Designing a small binder for pantoate--beta-alanine ligase

A tryptophan on a beta strand offers its broad ring at this site on pantoate--beta-alanine ligase from Gammaproteobacteria. Our binder is a 70-residue protein of three helices.

The target sequence: MNLMIIDDESAEFADAVKQKIVEFNQLHWQTLKRQNLGLKLQDEDGNLLAGLSGKTFGNWLLIDYLWVDAALRQQNIGSRLLLEAESKAKQRGCQFVLLDTLDFQAKPFYERHGYRVQWVQQAYPETGSKFFMVKVL

The starting binder: SIAEEVRRNIESVEIMIMGQEGPQREELRRRLSVLRGQAARNEADPEKLAAIQRQLQRLFFEILGMLYNQ

The two are predicted to dock like this:
């Protein structure tokens, strides 16, 4: 068999590799479900004003994104979304929340809500820092 | 100090392990216990503590991979 390494930088190939890993992992975790969690605030026309997206998996809520329109900041909208996500995760049986945030983003906000830095990834992506934070529910 | 950072990072890895389920949780606890013992024995040796720190980082990110890539 003649095996050649081929360059492929397409998003489609990246997704194909991811799917192979998902299939492998499913053989191991058939009883665990990764479940999307999403909360949104919209205006009367359906435009997004704020949102939180993540997933629950076993004992964990994994928060991917939390965004609030700049015009609505200083109104505790982010806090409301975060607390509601934590409540939903707890109802699903989660015990921990994990997120990451960048050094110029919202570390103090998460600290005020009981999140603690567990690891700092230095030089991310080149000169900054990424904070991995956990809250025990 | 490097010793304080190692102690803090041991605690961080322990929290990550507490959230794991199934038989791999006990193996991860065993691996952390080895690193904890090494840190205690080498508390005054910055180069050995730095090596332990790198192993803690590897373990922390191994657990992260279990969460994000599954």
């Amino acid at each position: 068999m003649n095996l050649m390494i081929i360059d492929d930088e397409s998003a489609e190939f990246a997704d194909a590799v991811k799917q192979k890993i998902v299939e492998f992992n499913q053989l191991h975790w058939q009883t665990l479900k990764r479940q999307n969690l999403g909360l949104k605030l919209q205006d009367e026309d359906g435009n997004l004003l704020a949102g939180l997206s993540g997933k629950t998996f076993g004992n964990w809520l994994l928060i991917d994104y939390l965004w609030v329109d700049a015009a609505l900041r200083q109104q505790n909208i982010g806090s409301r979304l975060l607390l509601e996500a934590e409540s939903k995760a707890k109802q699903r049986g989660c015990q921990f929340v994990l997120l990451d945030t960048l050094d110029f983003q919202a570390k103090p906000f998460y600290e005020r809500h009981g999140y603690r830095v567990q690891w700092v990834q230095q030089a991310y992506p080149e000169t900054g820092s990424k904070f991995f934070m956990v809250k025990v529910l | 100090s490097i010793a304080e950072e190692v102690r803090r990072n041991i605690e961080s890895v322990e929290i990550m392990i507490m959230g794991q389920e199934g038989p791999q949780r006990e193996e991860l606890r065993r691996r952390l216990s080895v690193l904890r013992g090494q840190a205690a024995r080498n508390e005054a040796d910055p180069e050995k503590l730095a090596a332990i720190q790198r192993q803690l980082q590897r373990l922390f990110f191994e657990i992260l991979g279990m969460l994000y890539n599954q």

That tryptophan is target W119, and the site's strands also carry F57, W60, L62, F96, L98 and F132. The binder meets them mainly with helices 1 and 3, while its tail reaches target W29 and R34. All structures and outcomes here are computed, not measured. Each step swaps binder residues in the current lead, the best design so far.

1. Consider N9Q in helix 1, where the asparagine rests against target W119. Does it raise, lower or preserve predicted binding? Result: It raises it, and this variant becomes the current lead. Q9 still lies against W119. Its extra methylene may fit the amide to the ring better, though the unchanged contacts do not explain the gain.

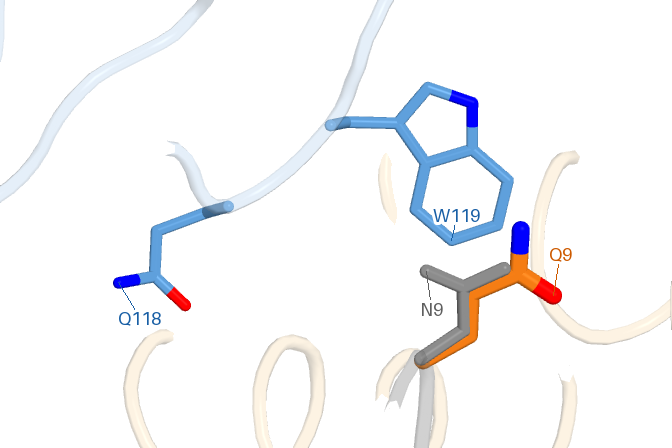
N9Q beside target Q118 and W119, with the old side chain gray, the new one orange and target residues blue. Each close-up shows one of several predicted models, with close polar atoms joined by dashes; some don't hold up in repeat predictions, and the text doesn't count them.

2. Binder F61 in helix 3 sits against target W119 and F132, while N69 in the tail makes a backbone hydrogen bond to target N25. Do F61S and N69Q reduce predicted binding? Result: Yes, sharply. S61 has no lasting contact, Q69 only grazes target I21, V22 and R34, and binder M18 and L56 lose target F96 and W119, respectively. Trading a ring for a small polar group is a plausible cause, but the swaps are not separated.

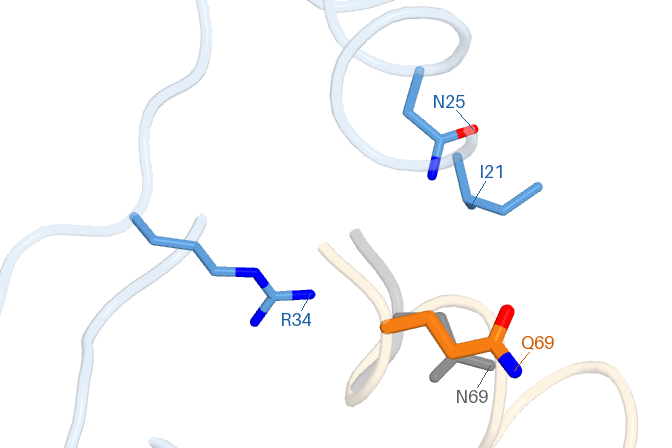
N69Q with target I21, N25 and R34.

3. F60L removes a helix 3 ring that touches target Q118, W119 and F132, and N69D puts a charge on the residue bonded to target N25. What is the impact on binding strength? Result: Predicted strength falls steeply. The binder cannot be placed reliably, so its new contacts are unknown. Leucine may be too small to replace the ring, and the aspartate may also contribute.

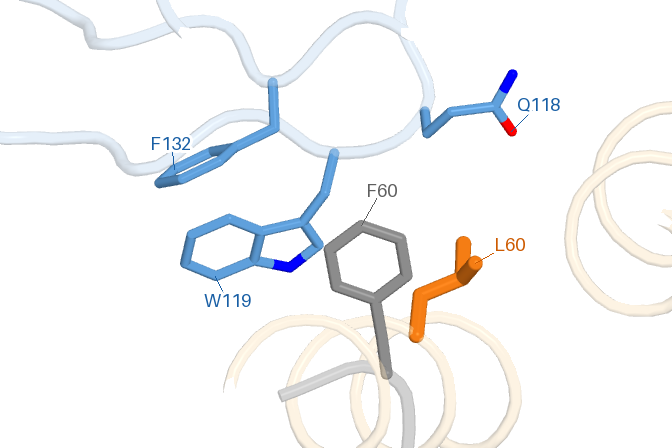
F60L with target Q118, W119 and F132.

4. Binder M66, late in helix 3, leans on target W29. Is M66I harmful or helpful? Result: Neither, apparently, as predicted binding is about the same, and the current lead keeps methionine. I66 also meets W29, which suggests that either a flexible or a branched hydrophobic side chain can cover this ring.

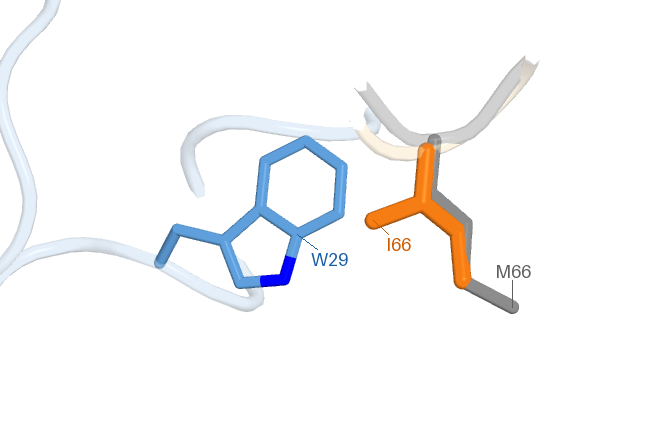
M66I with target W29.

5. F61L changes the ring lying against target W119 and F132, and Q70R changes the last residue, which brushes target V22, N25, Q26, W29 and R34. Is this a stronger binder than the current lead, or a weaker one? Result: A much weaker one, by prediction. L61 finds no stable partner, and R70 skims target I21 and N25. Binder M66 and N69 gain hydrogen bonds to target R34 and N25, but binder L56 and L67 lose target W119 and L62. Hydrophobicity alone may not suffice at position 61.

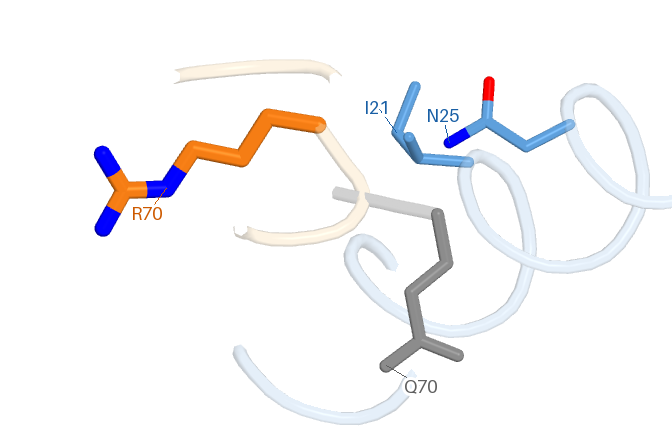
Q70R with target I21 and N25, the old binder laid onto the new pose.

6. Consider F60V, at the ring meeting target Q118, W119 and F132, together with Q70D, at the tail's light contact around target N25 and W29. Do they raise, lower or preserve predicted binding? Result: They lower it greatly, and no dependable pose emerges. Valine is small and a poor helix former, so it probably leaves a gap, although the added acid could matter too.

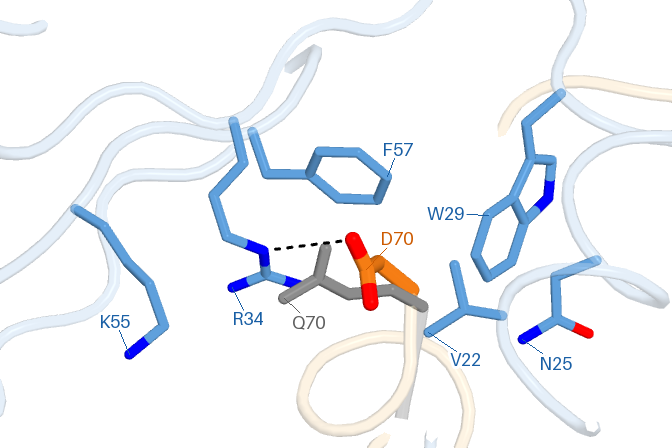
Q70D with target V22, N25, W29 and R34.

7. Binder Q24 in helix 2 just reaches target W29, while F60 presses on target Q118, W119 and F132. Do Q24I and F60L reduce predicted binding? Result: Yes, severely, and the binder's placement is uncertain. Replacing F60 has now gone badly alongside three different partner swaps, which points to the lost ring as the shared cause without isolating it.

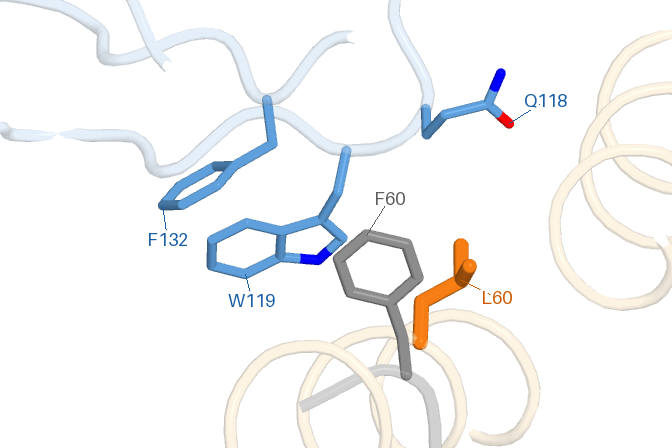
F60L with target Q118, W119 and F132.

8. Q9E puts an acid where the amide meets target W119, and Q70Y puts a ring at the loosely held end near target N25 and W29. How does binding strength respond? Result: It is predicted to decrease. E9 stays on W119, and Y70 settles against target I21, N25 and W29, so the contacts do not explain the loss. A carboxylate may suit the electron-rich tryptophan poorly, but either swap could be responsible.

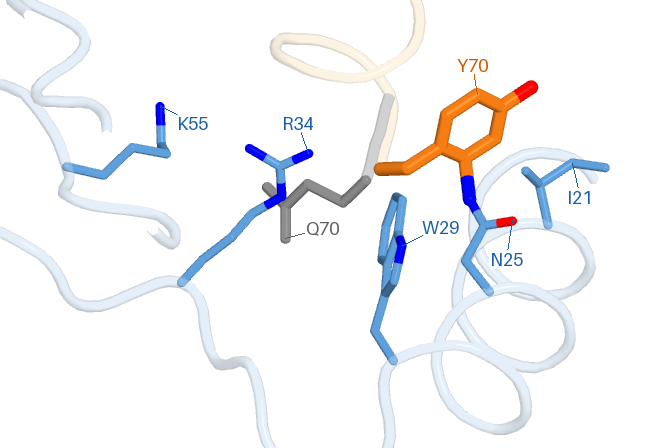
Q70Y with target I21, N25, W29 and R34.

9. Binder M66 touches target W29, and N69 has its backbone hydrogen bond to target N25. Is M66I with N69G harmful or helpful? Result: Helpful, apparently, as predicted binding improves, and both swaps join the current lead. I66 keeps W29 and adds a backbone hydrogen bond to target R34, while G69 grazes target I21, N25 and R34. Binder L67 gains target F57, though binder M18 loses target F96. Since M66I alone changes little, glycine seems to make the difference, by itself or with isoleucine, perhaps by letting the end of the helix settle.

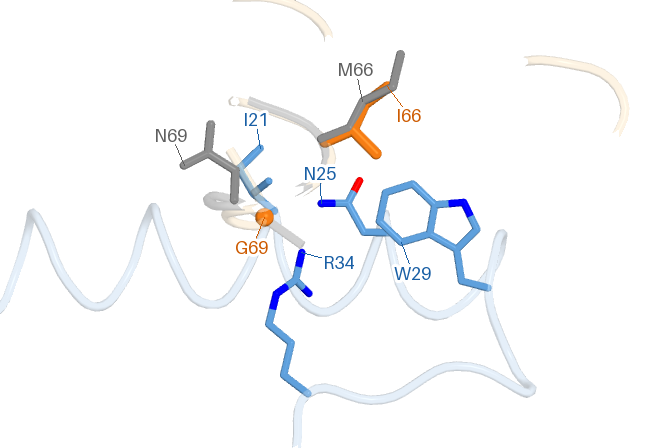
M66I and N69G with target I21, N25, W29 and R34.

10. G69P replaces that glycine, which lightly touches target I21, N25 and R34. Is the variant a stronger binder than the current lead, or a weaker one? Result: A weaker one in the prediction, so glycine stays. P69 does rest against target V22 and R34, but its ring restricts the backbone, which supports the idea that flexibility helps here.

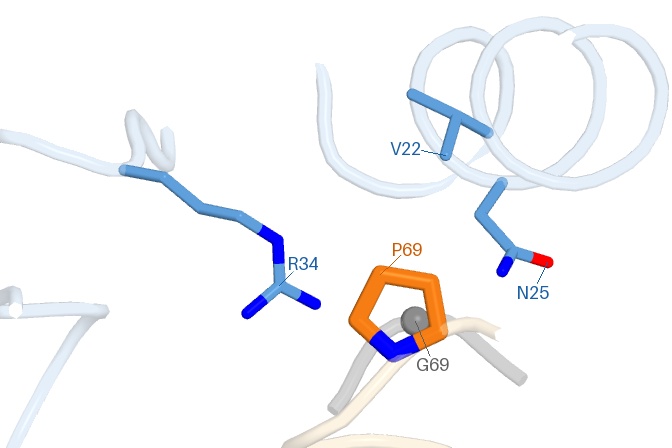
G69P with target V22, N25 and R34.

11. Consider S12V and F61Y. Binder S12 in helix 1 hydrogen bonds to both the backbone and side chain of target Q118, and F61 now touches target W119, Q121 and F132. Does the pair raise, lower or preserve predicted binding? Result: It lowers it drastically, leaving no trustworthy pose. Valine lacks serine's bonding hydroxyl, while tyrosine brings a hydroxyl into a largely nonpolar contact. Either could upset the fit.

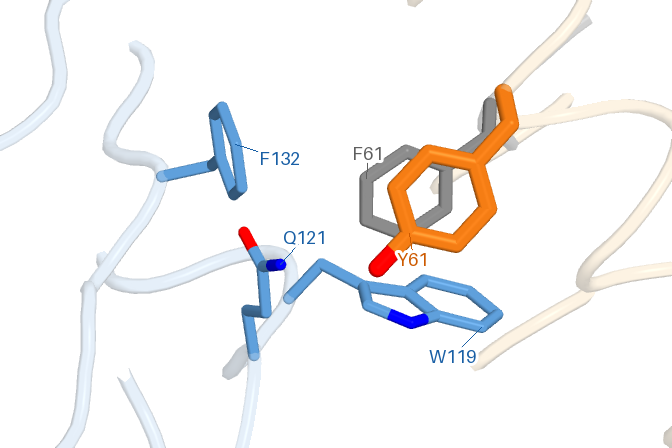
F61Y with target W119, Q121 and F132.

12. F61L takes the ring away from target W119, Q121 and F132, and Y68W enlarges a helix 3 ring lying on target L62 and L98. Do they reduce predicted binding? Result: Yes, by a wide margin. W68 keeps both partners and adds target F132, but L61 again holds nothing steadily, and binder L67 loses target F57 and L62. The larger ring may crowd L67, or simply fail to make up for F61.

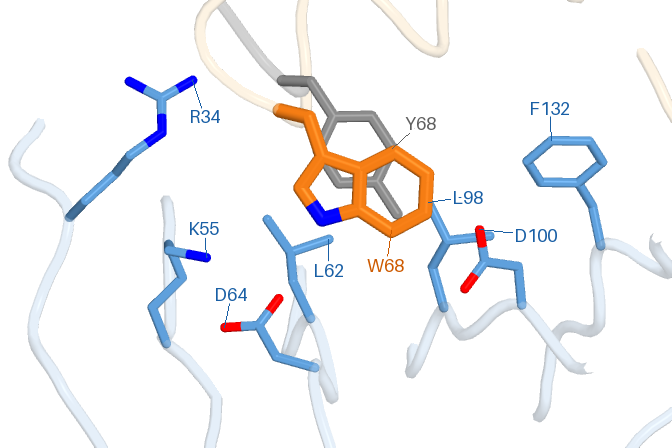
Y68W with target L62, L98, D100 and F132.

13. Binder Q9 rests on target W119. L67 in helix 3 nestles among target F57, W60 and L62, with a backbone hydrogen bond to target R34. What do Q9W and L67Y do to binding strength? Result: Computed strength drops heavily, and the complex has no reliable arrangement. Both swaps add bulk, so crowding at either position is a reasonable guess.

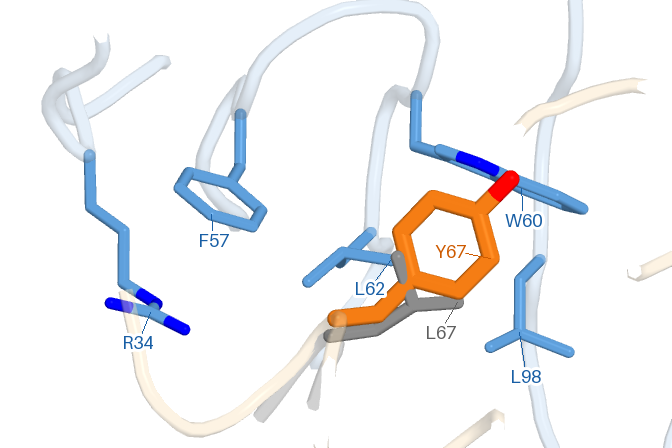
L67Y with target R34, F57, W60, L62 and L98, the variant laid onto the earlier design's pose.

14. Binder I15 in helix 1 contacts target F96, and L64 in helix 3 contacts target L98 and F132. Is I15L with L64V harmful or helpful? Result: Helpful, according to the prediction, and both swaps enter the current lead. L15 reaches target Q118 and V134 as well as F96. V64 keeps only F132, while binder Y68 gains a hydrogen bond to target D100. The reshaped side chains may seat the helices better on the strands, though neither earns the credit alone.

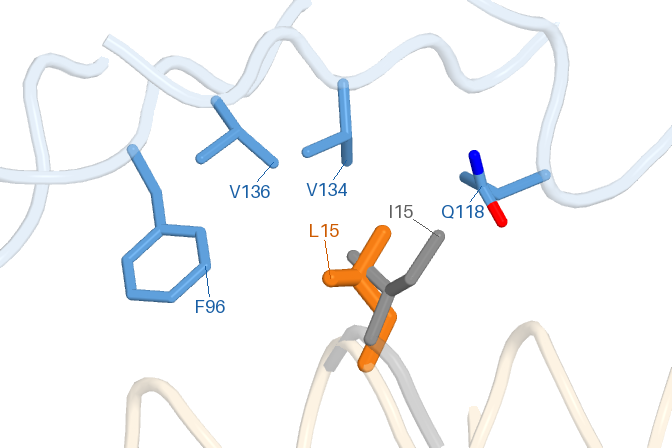
I15L with target F96, Q118, V134 and V136.

15. Binder P23 in helix 2 skims target H28, and L67 now touches target F57, W60, L62 and L98 while bonding to R34. Do P23E and L67F make a stronger binder than the current lead, or a weaker one? Result: A far weaker one, as modelled. E23 has no steady partner, and F67 loses F57 but keeps the rest. Binder L15, M16 and E21 lose their packing against target F96, W60 and N59, respectively. The bulkier ring may lever helix 1 away, although removing the proline could also shift it.

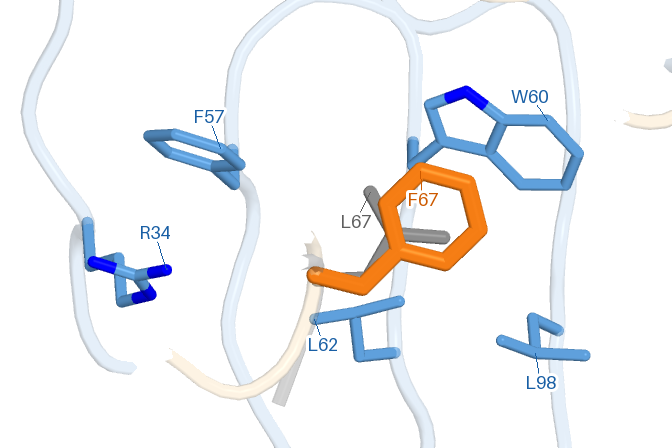
L67F with target R34, F57, W60, L62 and L98.

16. Consider Q9K and Q24Y, which replace glutamines lying against target W119 and W29, respectively. Do they raise, lower or preserve predicted binding? Result: They roughly preserve it, and the current lead is unchanged. Each new residue keeps its tryptophan partner. Lysine's long chain and tyrosine's ring seem to be workable substitutes, unless their effects cancel.

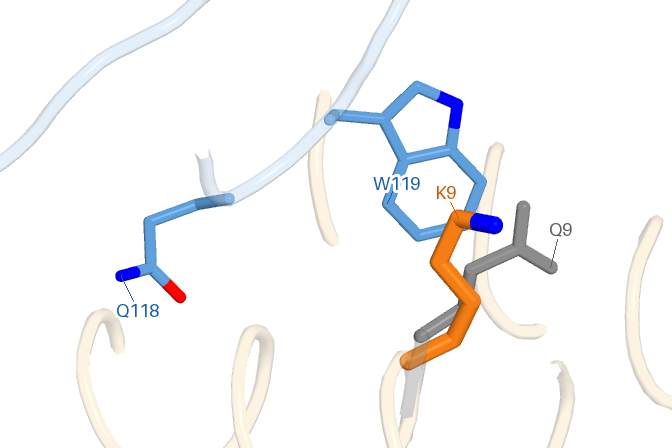
Q9K with target Q118 and W119.

17. Binder L56 in helix 3 borders target W119, while L67 sits among target F57, W60, L62 and L98 and bonds to R34. Do L56A and L67K reduce predicted binding? Result: Yes, greatly, and no credible pose remains. Alanine probably uncovers part of W119, and lysine would bring a charge into a hydrophobic patch. Their shares of the loss are unknown.

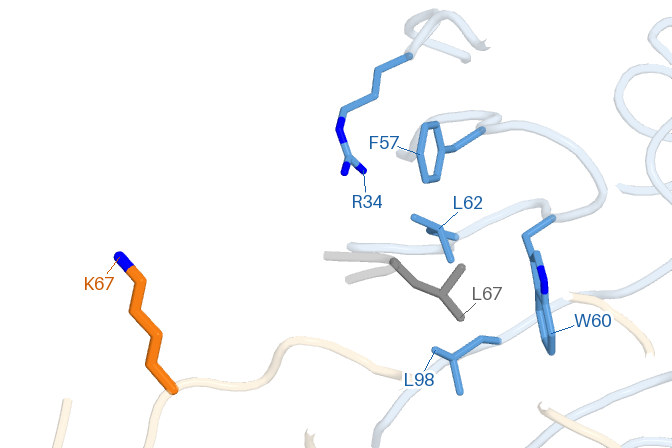
L67K with target R34, F57, W60, L62 and L98.

The best design is the lead from step 14, which carries N9Q, I15L, L64V, M66I and N69G. It is predicted to bind far better than the start, with a confidently modelled interface.

Its sequence: SIAEEVRRQIESVELMIMGQEGPQREELRRRLSVLRGQAARNEADPEKLAAIQRQLQRLFFEIVGILYGQ

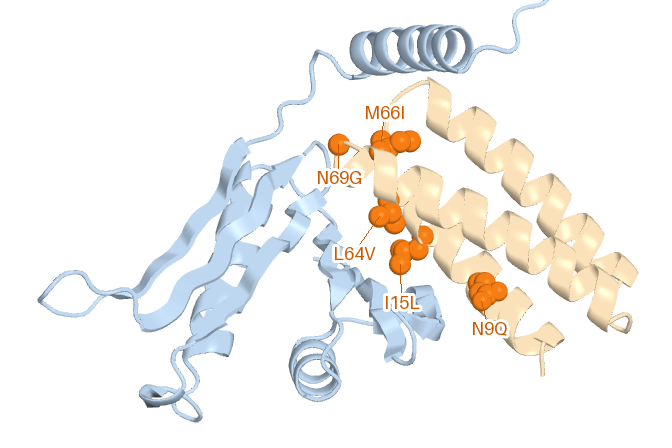
The final complex, with the target pale blue, the binder pale orange and side chains that differ from the start as orange spheres.

What does this target want from a binder? The predictions favor phenylalanines at binder positions 60 and 61 against target W119 and F132, with Q9, L56 and Q57 also covering the tryptophan. They favor leucine at 67 for the patch of target F57, W60, L62 and L98, and the aliphatic pair L15 and V64 against target F96 and F132. Around this core, the best design hydrogen bonds through S12 to target Q118, G19 and E21 to target N59, and Y68 to target D100. A flexible G69 follows I66 and L67, which make backbone hydrogen bonds to target R34.

The predictions argue against proline at 69. With less certainty, since these swaps come in pairs, they also disfavor replacing either phenylalanine, putting a ring or a charge at 67, and removing the hydroxyl at 12. Extra contacts at the tail are no guarantee of better predicted binding.